Client: A glutamate sits on a loop beside an arginine-rich helix in ribosome-binding factor A from Myxococcota. That site is my target, and my binder is a nanobody, numbered sequentially rather than by an antibody scheme.

Target: MSEGRRARRVAELLRMHVTQLIARELGDPSLDALVITTVDVPDDLSIARIGVRLMVGDDDDKARKRSLRSLHRASGRLRRMLAPRLELRRVPELSFSYDTGHDAERRVEELLEEIHAESPED

Starting binder: QVQLVESGGGLVQAGGSLRLSCVVSGSVPSHPFMGWYRQAPGKQRELVAAILSRGSPIYVDSVKGRFTISKDNAKKTVYLQMNSLKPEDTADYFCNLLDMSSDDDDVWGQGTQVTVSS

Modelled complex:
Amino acid sequence: MSEGRRARRVAELLRMHVTQLIARELGDPSLDALVITTVDVPDDLSIARIGVRLMVGDDDDKARKRSLRSLHRASGRLRRMLAPRLELRRVPELSFSYDTGHDAERRVEELLEEIHAESPED
Amino acid sequence: QVQLVESGGGLVQAGGSLRLSCVVSGSVPSHPFMGWYRQAPGKQRELVAAILSRGSPIYVDSVKGRFTISKDNAKKTVYLQMNSLKPEDTADYFCNLLDMSSDDDDVWGQGTQVTVSS
Repeated sequence: MSEGRRARRVAELLRMHVTQLIARELGDPSLDALVITTVDVPDDLSIARIGVRLMVGDDDDKARKRSLRSLHRASGRLRRMLAPRLELRRVPELSFSYDTGHDAERRVEELLEEIHAESPED
Repeated sequence: QVQLVESGGGLVQAGGSLRLSCVVSGSVPSHPFMGWYRQAPGKQRELVAAILSRGSPIYVDSVKGRFTISKDNAKKTVYLQMNSLKPEDTADYFCNLLDMSSDDDDVWGQGTQVTVSS
């Protein structure tokens, strides 16, 4: 269902570009501690489902909502900046959600990050 | 058929430099993704750097400022200049080519080992 090589490459590129655009181009302090944890793109490239988390400080509901609101407001600008970087005919719609269901996986990932710093691949 | 041949790996002291090359034999697609990935033992393969058809590069944050990806279209070659190497850069490095305009499978090289000693 979702295994196209192209969709996987688009997801990888989106993860890298969006991470860097948030850090360098948006200038929004509510996004300073934000990291992208997952990117899922279906084969038709219609949408990119992007999971995010706050890495530093309190992970409370107010901070989560502020971050998602900022990303939502920036989504059009992000897509415009992504278009030339992806070199695709179609830039996926961006759908941001807070990654709350990864607490167990995150714990495993944190242990594995000491091991896997050399070769993550989604 | 299209093949990718990497070269330039080896053993180097921390702080040193290496330049990896990836030569494409055969036809380069019109909308290529060309990337360098790395994989350490027991780890998942990770994208390190990529360059698209119009030449804009992207890097994973852990190598930014130290590594430079570039390409020479006339030679059908992609380079990864690796400076200020650290032991955590030790891995097998693989070149990847994908046609972003089609559903064809990507092509991988056989890899070149980079070992950075402390």

Consultant: Every structure and change in binding here is computed, not measured. That glutamate, target E87, meets the binder's CDR2 loop. Target R5, R6 and R9 face aspartates in CDR3, while target L13 and M16 offer a hydrophobic patch. Each mutant is built on the running best and compared with it.

Client: Take I58D, L98Y and D106E together. I58 in CDR2 packs on target M16 and H17; in CDR3, L98 lies against target R5 and R9, and D106 salt-bridges both. Would this mutant be expected to bind less well than the start?

Consultant: Yes, less well in the prediction, with no reliable pose. Charge beside methionine may be costly, but the three effects cannot be separated.

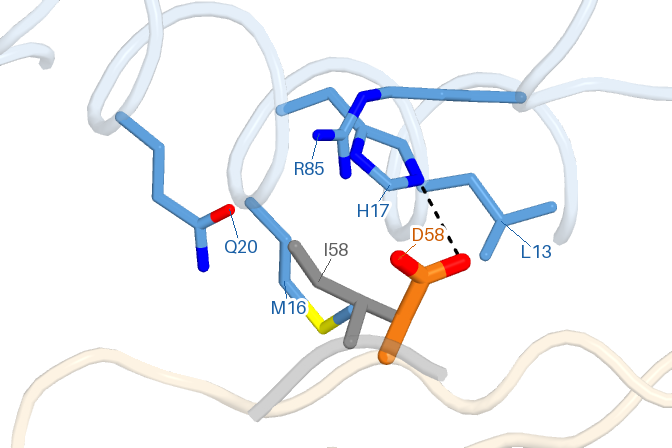
I58D near target M16 and H17, with the old side chain gray, the new one orange and target residues blue. These views use one predicted model apiece and draw its polar contacts as dashes; the discussion ignores those that don't recur across predictions.

Client: G55 in CDR2 only grazes target E87. Does G55A disrupt the modelled association?

Consultant: No, predicted association is promoted, making this the running best. Alanine packs on target R85 and E87 and hydrogen-bonds to E87 through its backbone, though binder R54 stops packing there. The methyl probably fills a small gap and steadies the loop.

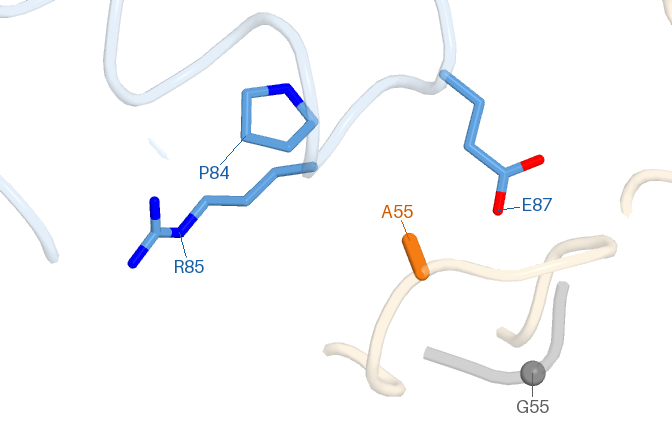
G55A beside target R85 and E87, with the old binder laid onto the new pose.

Client: Is predicted binding gained or reduced with A55D, replacing that alanine against target R85 and E87?

Consultant: Greatly reduced, and the model finds no trustworthy pose. Aspartate could in principle pair with target R85, but repulsion from E87 may dominate.

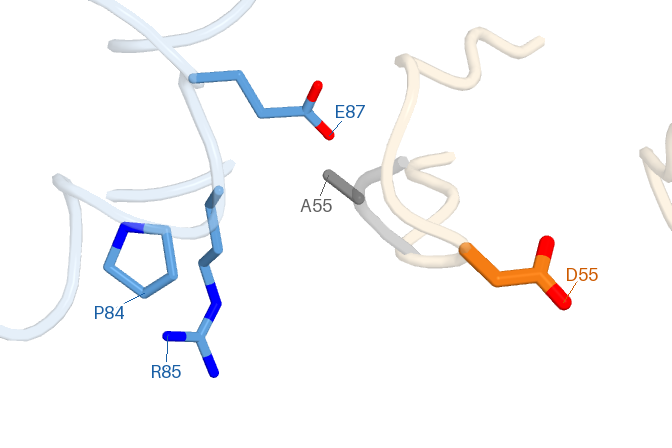
A55D near target P84, R85 and E87.

Client: A50 in CDR2 just brushes target L13. Does A50V render the binder less effective in the model?

Consultant: Yes, far less effective, with its placement uncertain. Branched valine may need more room than this spot allows.

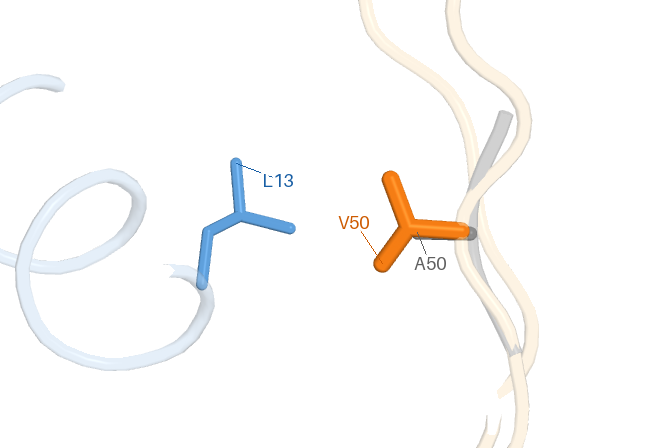
A50V near target L13, laid onto the earlier design's pose.

Client: F33 in CDR1 rests on target R9 and L13. What does F33L do to predicted binding?

Consultant: It weakens it greatly, leaving no dependable pose. A flat ring can cover both an arginine and a leucine, which the smaller replacement probably cannot.

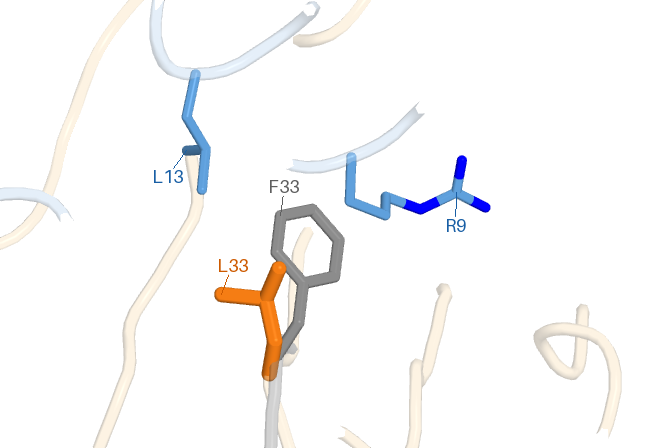
F33L near target R9 and L13, laid onto the earlier design's pose.

Client: L52 in CDR2 packs on target E87. In CDR3, M100 packs on target R6 and bonds to it by its backbone, while D106 salt-bridges target R5 and R9. Briefly: L52Y, M100D, D106A and predicted binding?

Consultant: The trio impairs it badly, and the arrangement is uncertain. Losing the salt bridges is one plausible cause, but no mutation is isolated.

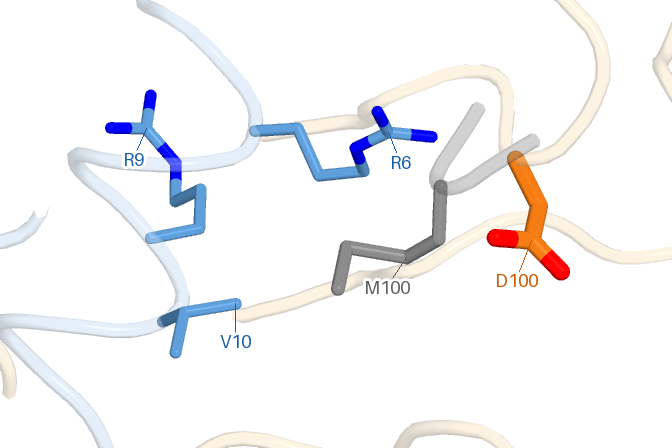
M100D near target R6 and R9, laid onto the earlier design's pose.

Client: I58 still lies on target M16 and H17. Would the I58V mutant be expected to bind less well than the running best?

Consultant: No, it is predicted to bind better, and is carried forward. Valine touches the same two residues, so the contacts do not explain the gain. Perhaps one carbon fewer eases the fit while keeping it hydrophobic.

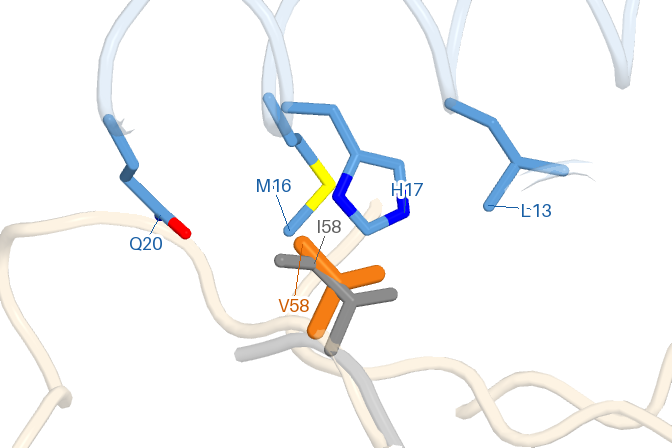
I58V beside target M16 and H17.

Client: L98 now packs against target R5, R6 and R9. Does L98G disrupt the modelled association?

Consultant: No, predicted association is essentially unaffected, and the running best stays. Glycine hardly reaches target R9. Binder Y37 switches its hydrogen bond from target R9 to R8, while binder N96 loses its bond to R9 and binder H31 its bond to the E87 backbone. In apparent compensation, binder D99 makes a backbone bond to target R9 and binder M100 settles on target L13.

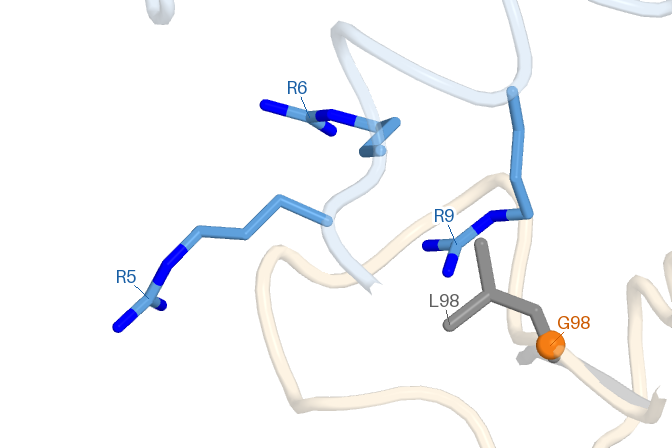
L98G near target R5, R6 and R9.

Client: F33 covers target R9 and L13, A55 meets target R85 and E87, and D103 in CDR3 skims target R6. Is predicted binding gained or reduced with F33Y, A55F and D103W?

Consultant: Sharply reduced, without a convincing pose. All three add bulk, so crowding is plausible, though I cannot say where.

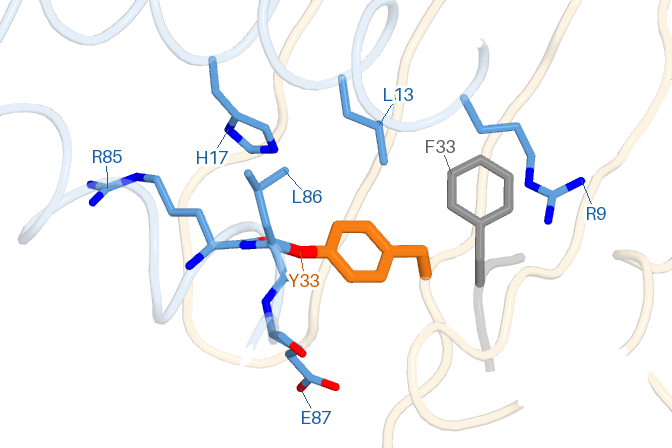
F33Y near target R9, L13 and E87.

Client: F33 has those same partners, V58 touches target M16 and H17, and the backbone of Y59 in CDR2 bonds to target Q20. Do F33L, V58L and Y59I render the binder less effective in the model?

Consultant: Yes, far less, and the pose is doubtful. F33L is very damaging alone in the predictions, so this says little about the other two.

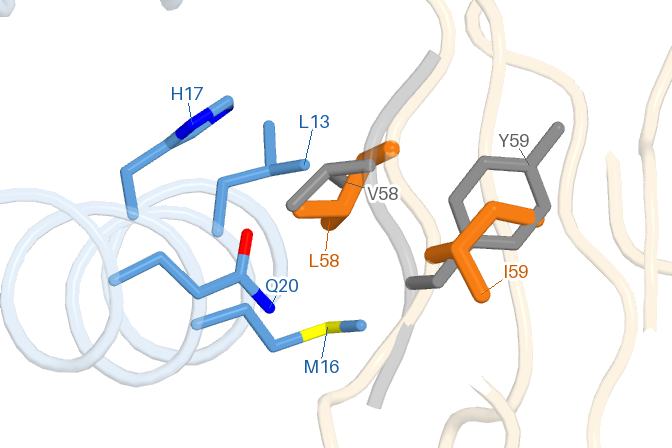
V58L and Y59I near target M16, H17 and Q20, laid onto the earlier design's pose.

Client: In CDR3, N96 hydrogen-bonds to target R9, S102 grazes target R6, and D105 salt-bridges target R5. What do N96A, S102Y and D105R do to predicted binding?

Consultant: They weaken it severely, with no clear docking. Arginine facing arginines probably repels, but the lost hydrogen bond or added ring could also matter.

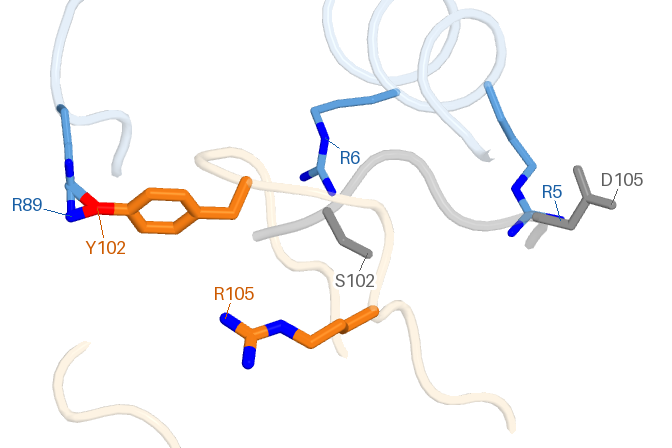
S102Y and D105R near target R5 and R6.

Client: P29 in CDR1 has no lasting contact, L52 currently packs on target L13, L86 and E87, and S102 brushes target R6. Briefly: P29S, L52F, S102D and predicted binding?

Consultant: Heavily impaired, with no pose to rely on. A ring may overfill the leucine's niche, although losing proline could equally reshape CDR1.

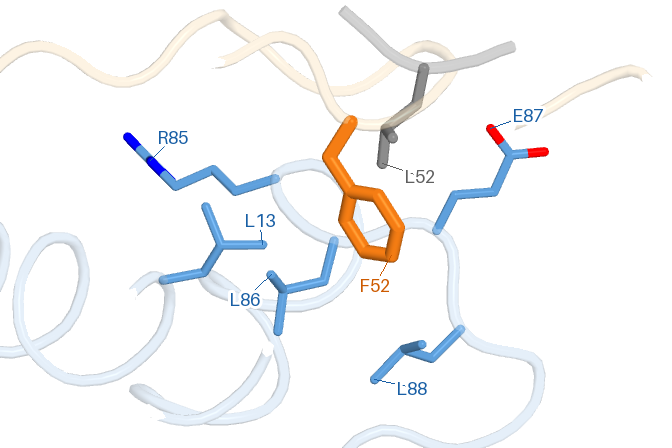
L52F near target L13, L86 and E87.

Client: H31 in CDR1 packs on target E87 and bonds to its backbone, S102 skims target R6, and D106 pairs with target R5 and R9. Would the H31S, S102W, D106W mutant be expected to bind less well than the running best?

Consultant: Yes, far less well in the prediction, and its position is unresolved. Removing polar contacts at both ends of the site may contribute, as may two bulky tryptophans.

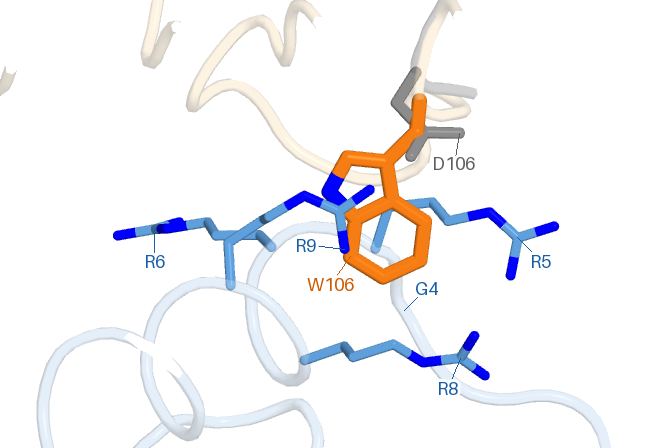
D106W near target R5, R8 and R9, laid onto the earlier design's pose.

Client: D103 makes only glancing contact with target R6. Does D103Y disrupt the modelled association?

Consultant: Yes, predicted association is badly disrupted. Tyrosine still grazes target R6, and binder L52 slips off target L86, which hardly explains so large a drop. The aspartate's charge may attract the arginines even without close contact.

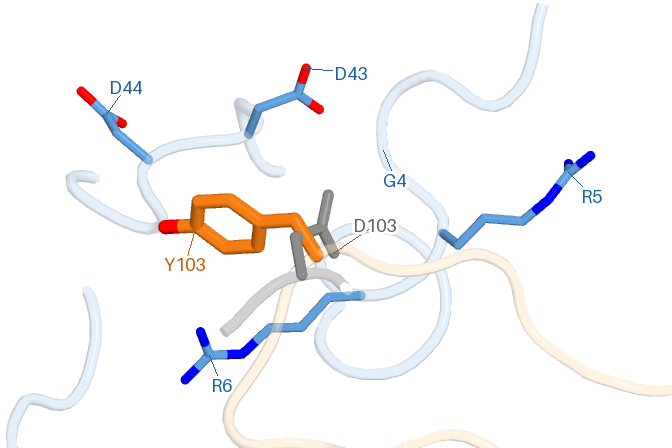
D103Y near target G4, R5 and R6.

Client: S102 likewise only brushes target R6. Is predicted binding gained or reduced with S102T?

Consultant: Neither; it is about unchanged, and serine stays. Threonine keeps the hydroxyl and the light contact, so its extra methyl seems to matter little.

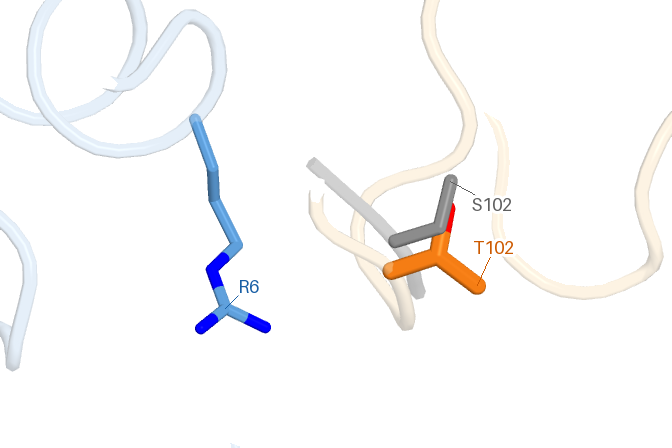
S102T beside target R6.

Client: D105 forms a salt bridge with target R5. Does D105E render the binder less effective in the model?

Consultant: No, about equally effective, so the running best stands. Glutamate keeps the bridge, the flexible arginine presumably accommodating its extra length.

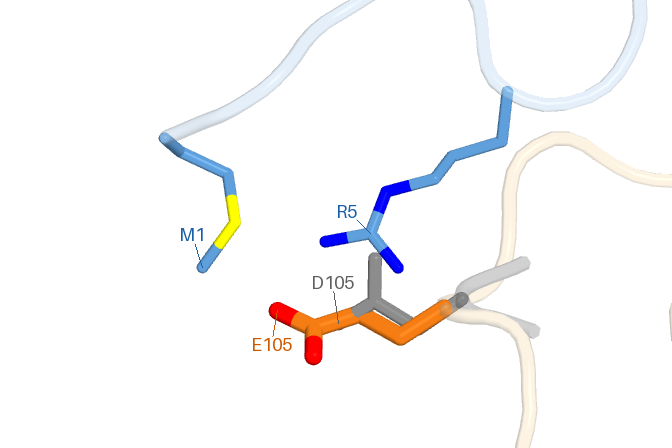
D105E beside target R5.

Client: L98 lies on target R5, R6 and R9, S101 in CDR3 has no persistent contact, and D105 bridges to target R5. What do L98G, S101D and D105I do to predicted binding?

Consultant: They strengthen it, and all three are kept. G98 and I105 only graze target R9, and D101 grazes target R6. Binder H31 now bonds to the side chain of target E87 instead of its backbone, binder R54 packs there again, binder Y37 switches from target R9 to R8, and binder L52 leaves target L13. CDR3 may be resettling, with its negative charge relocated. L98G alone is neutral in the model, so no single mutation earns the credit.

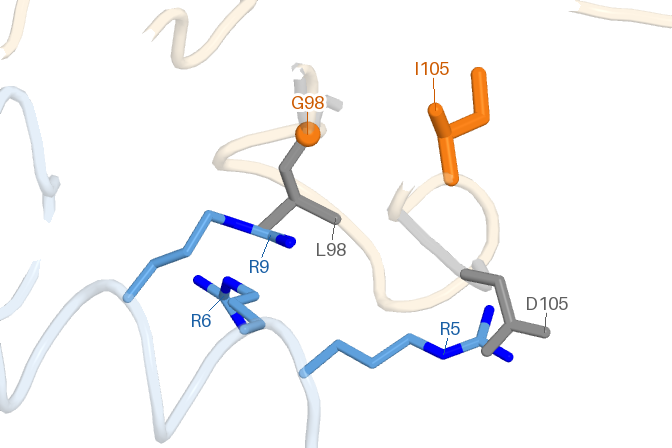
L98G and D105I near target R5, R6 and R9.

Client: M100 now packs on target L13 and makes a backbone bond to target R6, I105 skims target R9, and D106 salt-bridges target R8 and R9. Briefly: M100D, I105K, D106S and predicted binding?

Consultant: Greatly impaired, with no credible pose. Charge against leucine, lysine near arginines and lost salt bridges could each contribute.

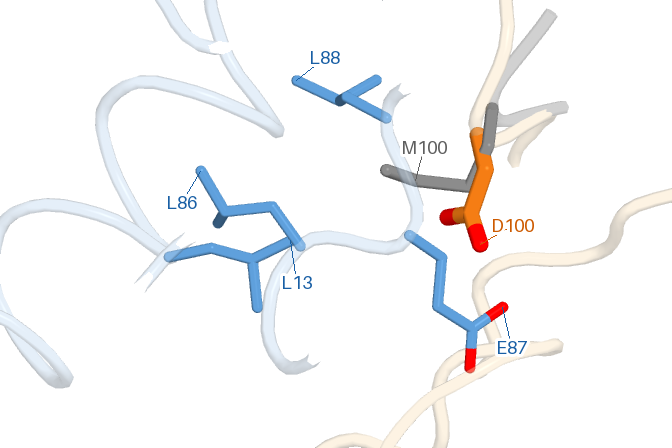
M100D near target L13, laid onto the earlier design's pose.

Client: Which design is best overall?

Consultant: The one carrying G55A, I58V, L98G, S101D and D105I. It is predicted to bind far better than the start, with a confidently modelled interface.

Final binder: QVQLVESGGGLVQAGGSLRLSCVVSGSVPSHPFMGWYRQAPGKQRELVAAILSRASPVYVDSVKGRFTISKDNAKKTVYLQMNSLKPEDTADYFCNLGDMDSDDIDVWGQGTQVTVSS

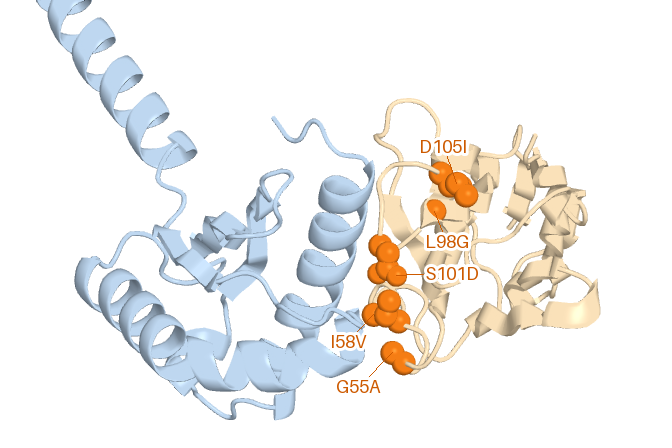
The whole final complex, target pale blue and binder pale orange, with side chains that differ from the start as orange spheres.

Client: What does this target want from a binder?

Consultant: The predictions favor a snug hydrophobic center: phenylalanine at binder 33 over target R9 and L13, and small alanine at 50 and valine at 58 near target L13, M16 and H17. Target E87 takes hydrogen bonds from binder H31 and the backbone of 53 to 55, with alanine preferred at 55 and L52 packing alongside. Binder Y37 bonds to target R8 and E12, and binder D61 to target Q20 and R24.

Facing the arginines, the predictions favor an acidic CDR3 that keeps D103 and probably D106, though 106 changes only in combinations. The leucine at 98 and the salt bridge from 105 appear dispensable. They disfavor leucine at 33, valine at 50, aspartate at 55 and tyrosine at 103 and, less certainly, rings at 52 or positive charge at 105.